The target is a DUF3860 domain-containing protein from Archaea.

Target sequence: MRKRWTEERRLQRMHADWIVGYLRTNGPKTTREIIEAMKQNDLPVQAHILSRALRKSPFVTCIDKIIIEGQQQSVWAFDVDDTSENQ

Starting nanobody binder, numbered sequentially: QVQLQESGGGLEQAGDSLRLSCAASGLISGNSYMGWFRQAPGKEREFVAYIKWGTGGSYYTNSVKGRFTISRDNAKNTVYLQMNSLKPEDTAVYYCARARGRHLLSSVEQYAYWGQGTQVTVSS

The two are predicted to dock like this:
Amino acid sequence: MRKRWTEERRLQRMHADWIVGYLRTNGPKTTREIIEAMKQNDLPVQAHILSRALRKSPFVTCIDKIIIEGQQQSVWAFDVDDTSENQ
Amino acid sequence: QVQLQESGGGLEQAGDSLRLSCAASGLISGNSYMGWFRQAPGKEREFVAYIKWGTGGSYYTNSVKGRFTISRDNAKNTVYLQMNSLKPEDTAVYYCARARGRHLLSSVEQYAYWGQGTQVTVSS
Repeated sequence: MRKRWTEERRLQRMHADWIVGYLRTNGPKTTREIIEAMKQNDLPVQAHILSRALRKSPFVTCIDKIIIEGQQQSVWAFDVDDTSENQ
Repeated sequence: QVQLQESGGGLEQAGDSLRLSCAASGLISGNSYMGWFRQAPGKEREFVAYIKWGTGGSYYTNSVKGRFTISRDNAKNTVYLQMNSLKPEDTAVYYCARARGRHLLSSVEQYAYWGQGTQVTVSS
């Protein structure tokens, strides 16, 4: 049985699609850099929603963790067309 | 066995440019990451930049952003580091390396194969 879409689910899908395209085009970025880029493109996002989307995406990988201003940041990369080694 | 050989190091003046090359033996998978690291006298080896072979997606340590560019040439099986606006603080032995995986790529421990290094010296 399929439930009707909610505004939250629609926004999550739109954010996920945008994030993948952004990383594909611009290369690896930290979570903070992705948030800033989304704000500049009129797609504001809460950090925890972004983090969940990044962890769930089959198209991005956490390739690094770095320290910025004393805070650990994950670095995310587009990872689909070069991860088909299992095929 | 994979072998990496750096070249292009030398003595430069502050503000100069220099391009390092890293020739790899054998083919590099598109899923592989290659990196540049450097080690100044009396300091630990530190991350400079890495690049995903298949896409060219790259990441840089903050102190070199806007000045250094990592790139690769698939046909020549070679990774480059273009270093512009050199500073005395860039003086180090520069190492090319190939990552064992896709995680923690700024960490020296995540690189399985290393070149012998090439010296870059920048005078003030």

All structures and outcomes here are model predictions, so experiments might show something different.

## Mutant 1

With Tyr50→Phe/Gly54→Phe/Leu105→Glu, would the binder be predicted to hold the target more firmly?

Result: No, far less firmly, and no reliable complex emerges. In the starting design, binder Tyr50 and Leu105 both pack against target Ile63 and hydrogen-bond to Asp64, while binder Gly54 has no steady partner. Glu105 would put negative charge near that aspartate, one plausible cause. The starting design remains the template, the best so far on which each mutant is built.

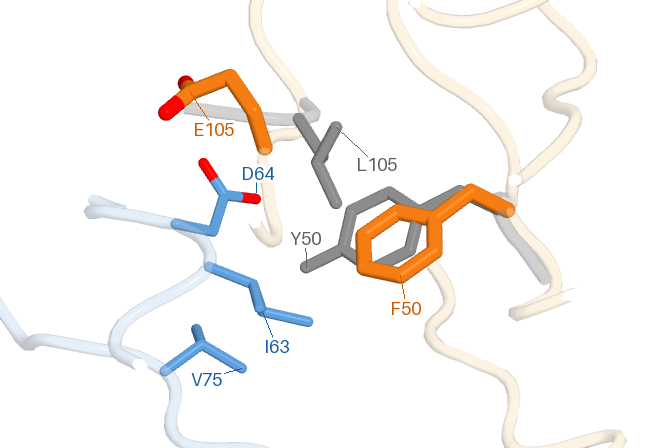
Tyr50→Phe/Leu105→Glu overlaid on the template's pose, with old side chains gray, new ones orange, and target Ile63, Asp64 and Val75 blue. Throughout, dashed lines are the polar contacts of just the one model drawn; only those that persist from model to model count as bonds in the text.

## Mutant 2

How does Asn31→Leu/Tyr50→Trp/Tyr59→Gly fare compared with the template?

Result: It is predicted to fare far worse, with no dependable placement. Glycine removes the binder ring that lies against target Pro28, Thr30, Ile66 and Val75. Tryptophan may also crowd target Ile63, and leucine may suit target Asp82 less well than polar asparagine does.

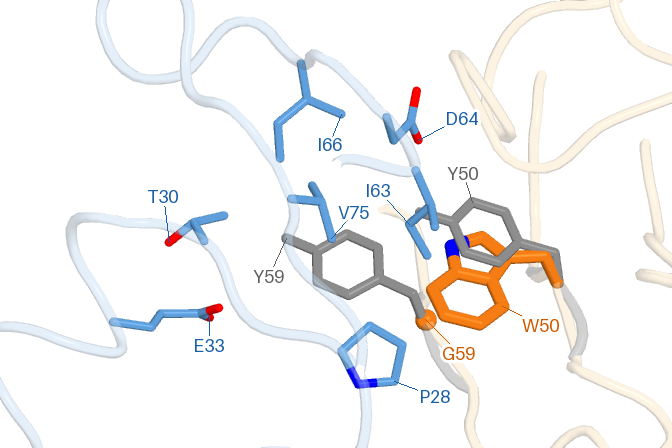
Tyr59→Gly/Tyr50→Trp overlaid on the template's pose, near target Pro28, Ile63 and Val75.

## Mutant 3

Is Gly57→Ile something I'd regret ordering?

Result: No, it improves predicted binding. Binder Gly57, in CDR2, only grazes target Gly27 and Pro28, whereas isoleucine packs against the proline, probably burying more nonpolar surface. Elsewhere, binder Tyr33 trades packing on target Ile63 for a hydrogen bond to Asp79, and binder Lys65 loses its salt bridge to target Glu33. This mutant becomes the template.

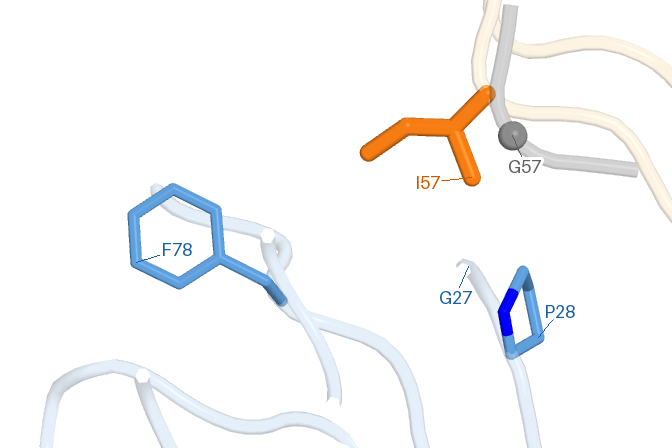
Gly57→Ile beside target Gly27, Pro28 and Phe78.

## Mutant 4

Would Gly30→Met/Tyr33→Phe/Tyr50→Phe/Lys52→Arg give a firmer predicted hold?

Result: No, a far weaker one, and the binder's position becomes uncertain. The phenylalanines lack the hydroxyls that bond to target Asp79 and Asp64. Arginine may fit against target Asp79 less well than lysine, and methionine adds bulk near target Glu85. These effects cannot be separated.

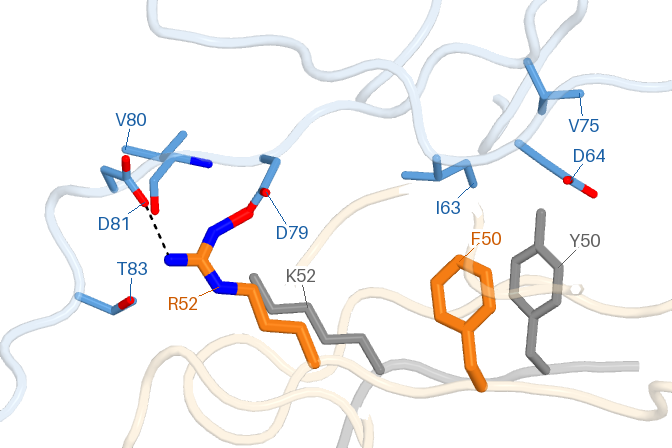
Lys52→Arg/Tyr50→Phe with target Ile63, Asp64, Asp79 and Val80.

## Mutant 5

How does Ser29→Gly/Tyr33→Val/Arg102→Asp/Leu104→Phe compare with the template?

Result: It fares far worse in the prediction, which finds no convincing complex. Binder Arg102, in CDR3, forms salt bridges with target Asp79 and Asp81, so aspartate there probably turns attraction into repulsion. Binder Val33 also cannot supply tyrosine's hydrogen bond to target Asp79.

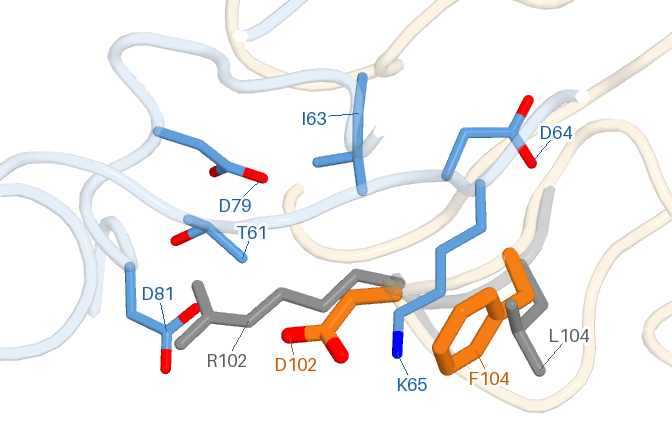
Leu104→Phe/Arg102→Asp overlaid on the template's pose, near target Lys65, Asp79 and Asp81.

## Mutant 6

Would I regret ordering Tyr50→Asp/Gly54→Ala/Leu104→Asp/Leu105→Ser?

Result: Probably; predicted binding gets far worse, without a trustworthy pose. Three large binder side chains that pack along target Ile63, Asp64 and Lys65 become small and polar. Lost packing and added negative charge near target Asp64 may both contribute.

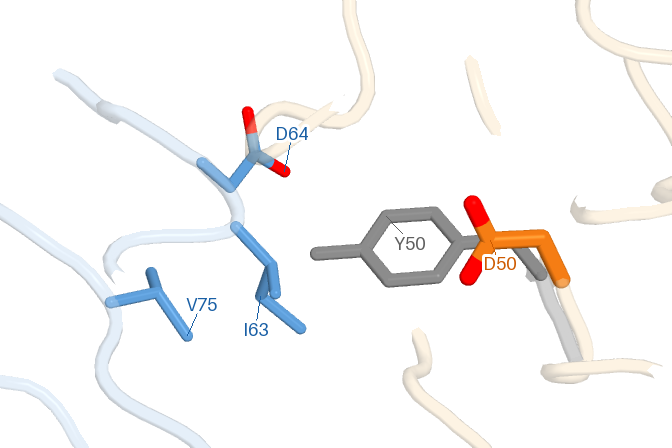
Tyr50→Asp overlaid on the template's pose, near target Ile63, Asp64 and Val75.

## Mutant 7

With Ile57→Phe/Tyr59→Arg/Arg102→Lys/Leu105→Glu, would the modelled grip be tighter?

Result: No, far looser, and the binding geometry is unresolved. Charged side chains replace binder Tyr59 and Leu105, which cover nonpolar target Pro28, Val75 and Ile63. Burying charge is generally costly, though the substitutions at binder positions 57 and 102 could matter too.

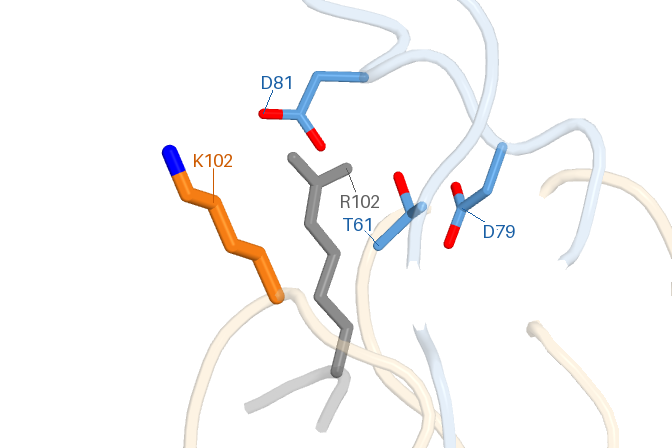
Arg102→Lys overlaid on the template's pose, near target Thr61, Asp79 and Asp81.

## Mutant 8

How does Leu105→Pro fare on its own?

Result: Predicted binding is far worse, and the binder cannot be placed reliably. Its CDR3 residue Leu105 pairs backbone to backbone with Ile63 in a target strand. Proline has no amide hydrogen and restricts the backbone, so it probably disrupts this pairing.

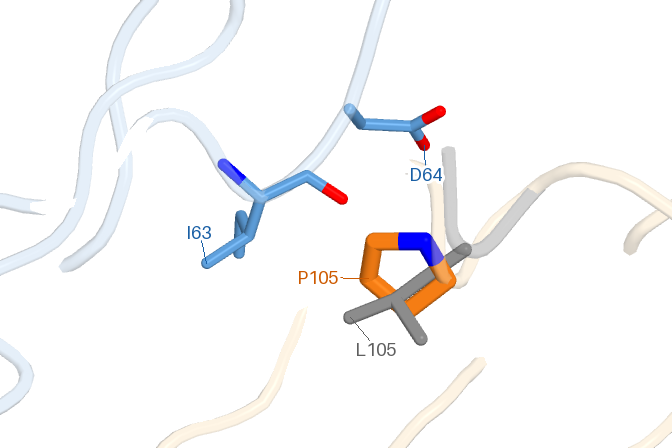
Leu105→Pro overlaid on the template's pose, near target Ile63 and Asp64.

## Mutant 9

Is Tyr33→Arg/Gly54→Arg/Ser58→Thr/Leu105→Val an order I'd regret?

Result: No, predicted binding improves. Where tyrosine offers a hydrogen bond, binder Arg33 in CDR1 forms salt bridges with target Asp79 and Asp81. Binder Arg54 adds another with target Glu85. Binder Val105 keeps the backbone bond and packing with target Ile63, while binder Thr58 stays marginal and Tyr50 largely disengages. Matching the target's negative charge is a plausible explanation, although no substitution is isolated. All four enter the template.

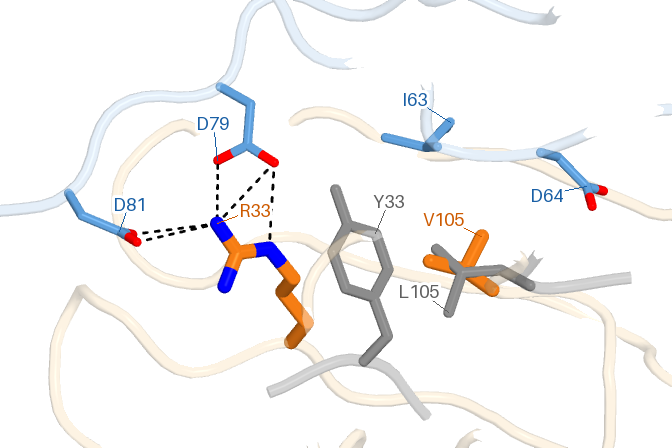
Leu105→Val/Tyr33→Arg with target Ile63, Asp64, Asp79 and Asp81.

## Mutant 10

Would Asn31→Arg/Arg54→Ser/Arg102→Trp be expected to strengthen the hold?

Result: No, it is expected to weaken it greatly. Binder position 31 loses hydrogen bonds to target Asp82 and Asn86, and position 54 loses its salt bridge. Binder Trp102 still rests against target Thr61, but without arginine's hydrogen bond or charge. Together, these polar losses may explain the drop.

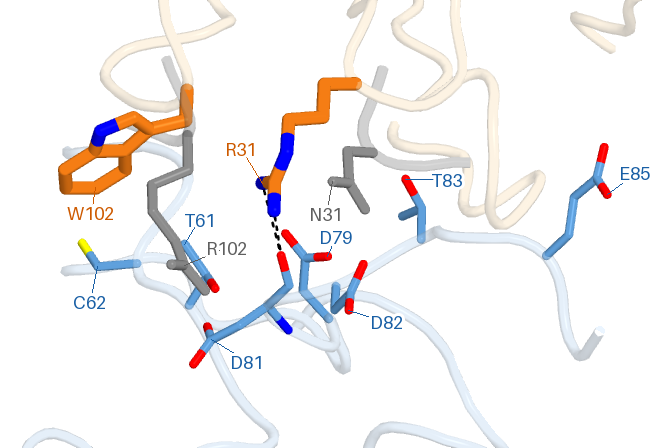
Arg102→Trp/Asn31→Arg with target Thr61, Asp79, Asp81 and Asp82.

## Mutant 11

How does His103→Lys measure up to the template?

Result: It is predicted to fare about equally. Binder His103 hydrogen-bonds to the backbone of target Cys62, whereas lysine only brushes that residue and target Thr61. The bond therefore seems to contribute little. The template keeps histidine.

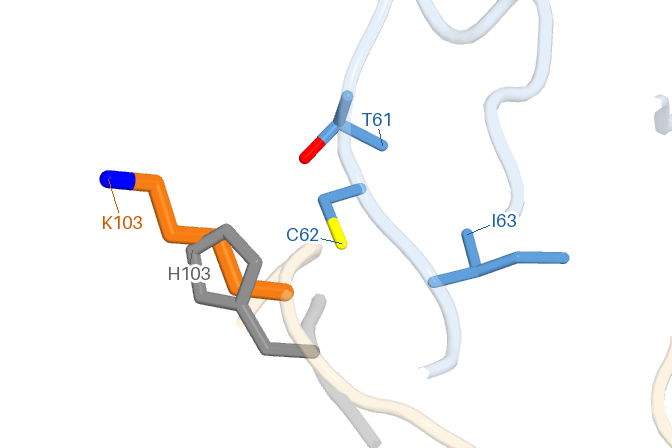
His103→Lys beside target Thr61, Cys62 and Ile63.

## Mutant 12

Would I be sorry to have ordered Tyr50→Phe/Arg54→Thr/Ser106→Ala?

Result: No, computed binding improves. Binder Ala106 gives up serine's hydrogen bond to target Asp64, packs against it instead, and gains a backbone bond with target Ile63. Binder Thr54 loses arginine's contacts, and Phe50 replaces a tyrosine that is by now hardly engaged. A closer CDR3 fit may outweigh the lost salt bridge. This mutant is the new template.

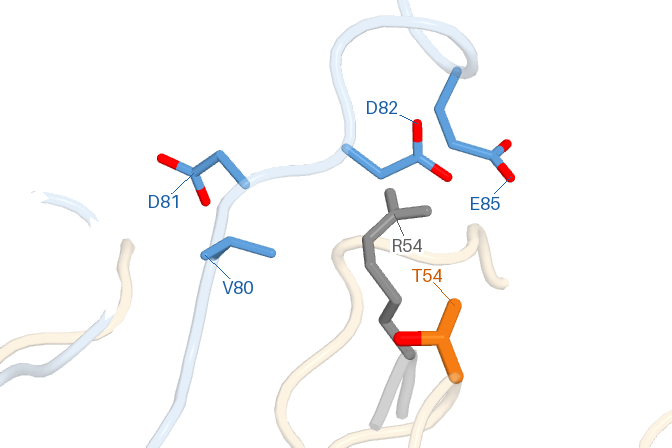
Arg54→Thr near target Asp81, Asp82 and Glu85.

## Mutant 13

With Thr54→Arg/His103→Lys/Ala106→Ser, would the binder be predicted to hold on more firmly?

Result: No, far less firmly. Yet binder Arg54 gains salt bridges with target Asp82 and Glu85, binder Ser106 bonds to target Asp64, and binder position 103 stays peripheral. Binder Arg33 and Arg102 do stop packing against target Asp79, but the contacts do not clearly explain so large a loss.

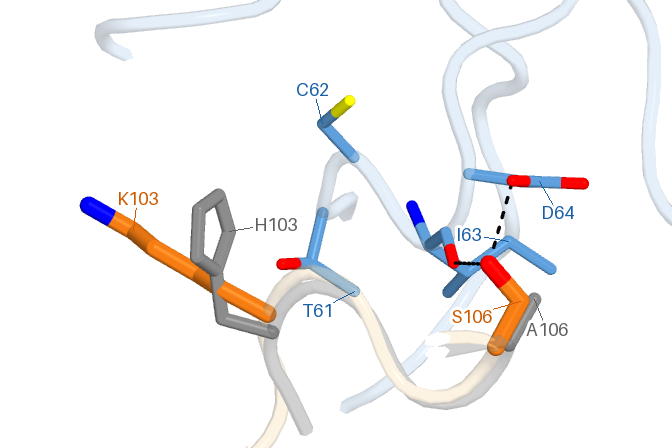
Ala106→Ser/His103→Lys along target Thr61, Cys62, Ile63 and Asp64.

## Mutant 14

How does Thr55→Val fare relative to the template?

Result: About equally, by prediction. Valine in CDR2 packs against target Phe78, which threonine scarcely reaches. Meanwhile binder Ser32 and Lys52 gain contacts with target Asp82 as binder Asn31 loses its own, so the shifts may cancel. The template is unchanged.

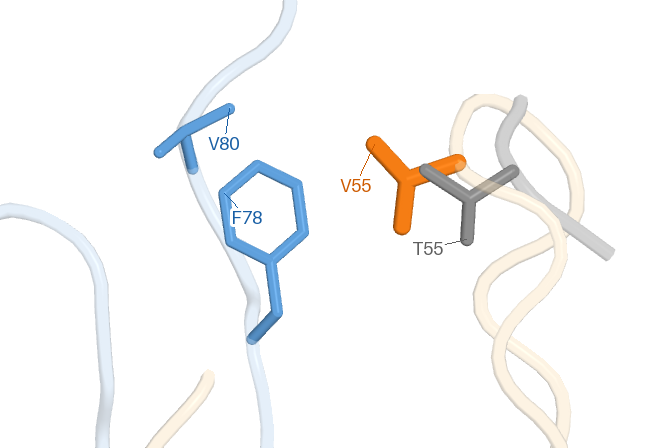
Thr55→Val beside target Phe78 and Val80.

## Mutant 15

Is Val105→Pro something I'd regret ordering?

Result: Probably; predicted binding gets far worse. Proline still packs against target Ile63 but loses valine's backbone hydrogen bond to it. Together with Leu105→Pro, this suggests that nonpolar contact alone is insufficient here. The template keeps valine.

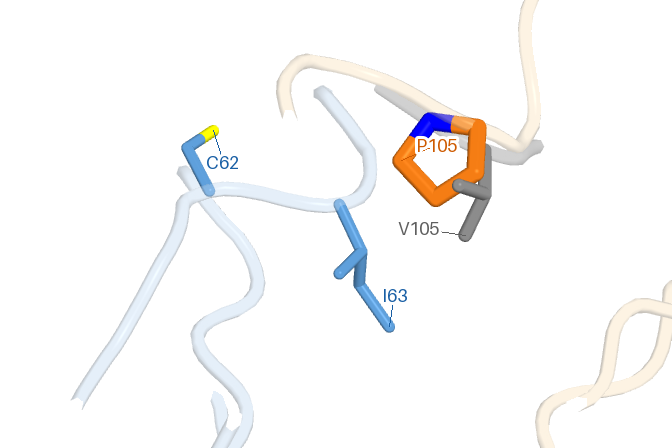
Val105→Pro beside target Cys62 and Ile63.

## Mutant 16

Would Ala106→Ser alone make the predicted hold firmer?

Result: No, far weaker. Serine hydrogen-bonds to target Asp64 but loses alanine's packing there and its backbone bond to target Ile63. As in mutant 13, binder Arg33 and Arg102 stop packing against target Asp79, so the hydroxyl may shift how the binder sits. This isolates alanine as important and suggests it contributes to the gain in mutant 12.

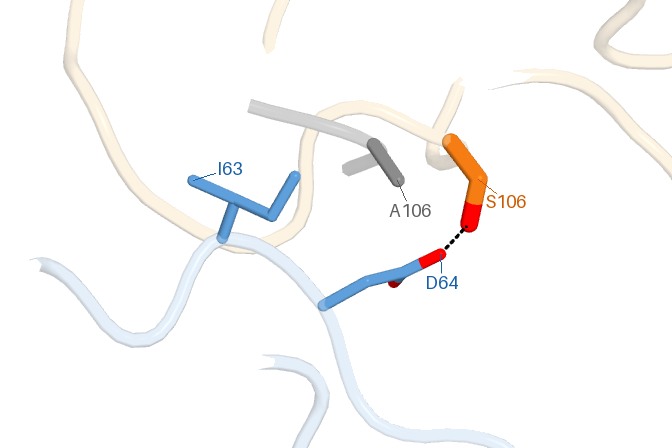
Ala106→Ser beside target Ile63 and Asp64.

## What the predictions favor

The best design is mutant 12, predicted to bind far better than the start. It carries Tyr33→Arg/Tyr50→Phe/Gly54→Thr/Gly57→Ile/Ser58→Thr/Leu105→Val/Ser106→Ala.

Final sequence: QVQLQESGGGLEQAGDSLRLSCAASGLISGNSRMGWFRQAPGKEREFVAFIKWTTGITYYTNSVKGRFTISRDNAKNTVYLQMNSLKPEDTAVYYCARARGRHLVASVEQYAYWGQGTQVTVSS

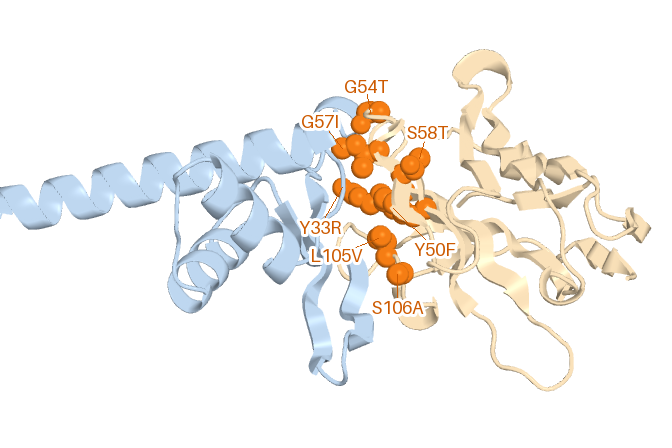
The final complex, with the target pale blue, the binder pale orange and side chains that differ from the start as orange spheres.

The predictions favor a binder whose residues 104 to 106 pair with the backbone of target Cys62 and Ile63, using valine or leucine at 105 and alanine at 106. They favor positive side chains, binder Arg33, Lys52 and Arg102, around the acidic target loop beginning at Asp79, with binder Asn31 bonding to the backbone of target Asp82. Nonpolar packing completes the interface: binder Ile57 covers target Pro28 and Phe78, and binder Tyr59 covers target Pro28, Ile63 and Val75.

The clearest things to avoid in the binder are proline at 105 and, in the final setting, serine at 106. Acidic residues at 50, 102, 104 and 105 also look unfavorable, though they appear only alongside other substitutions.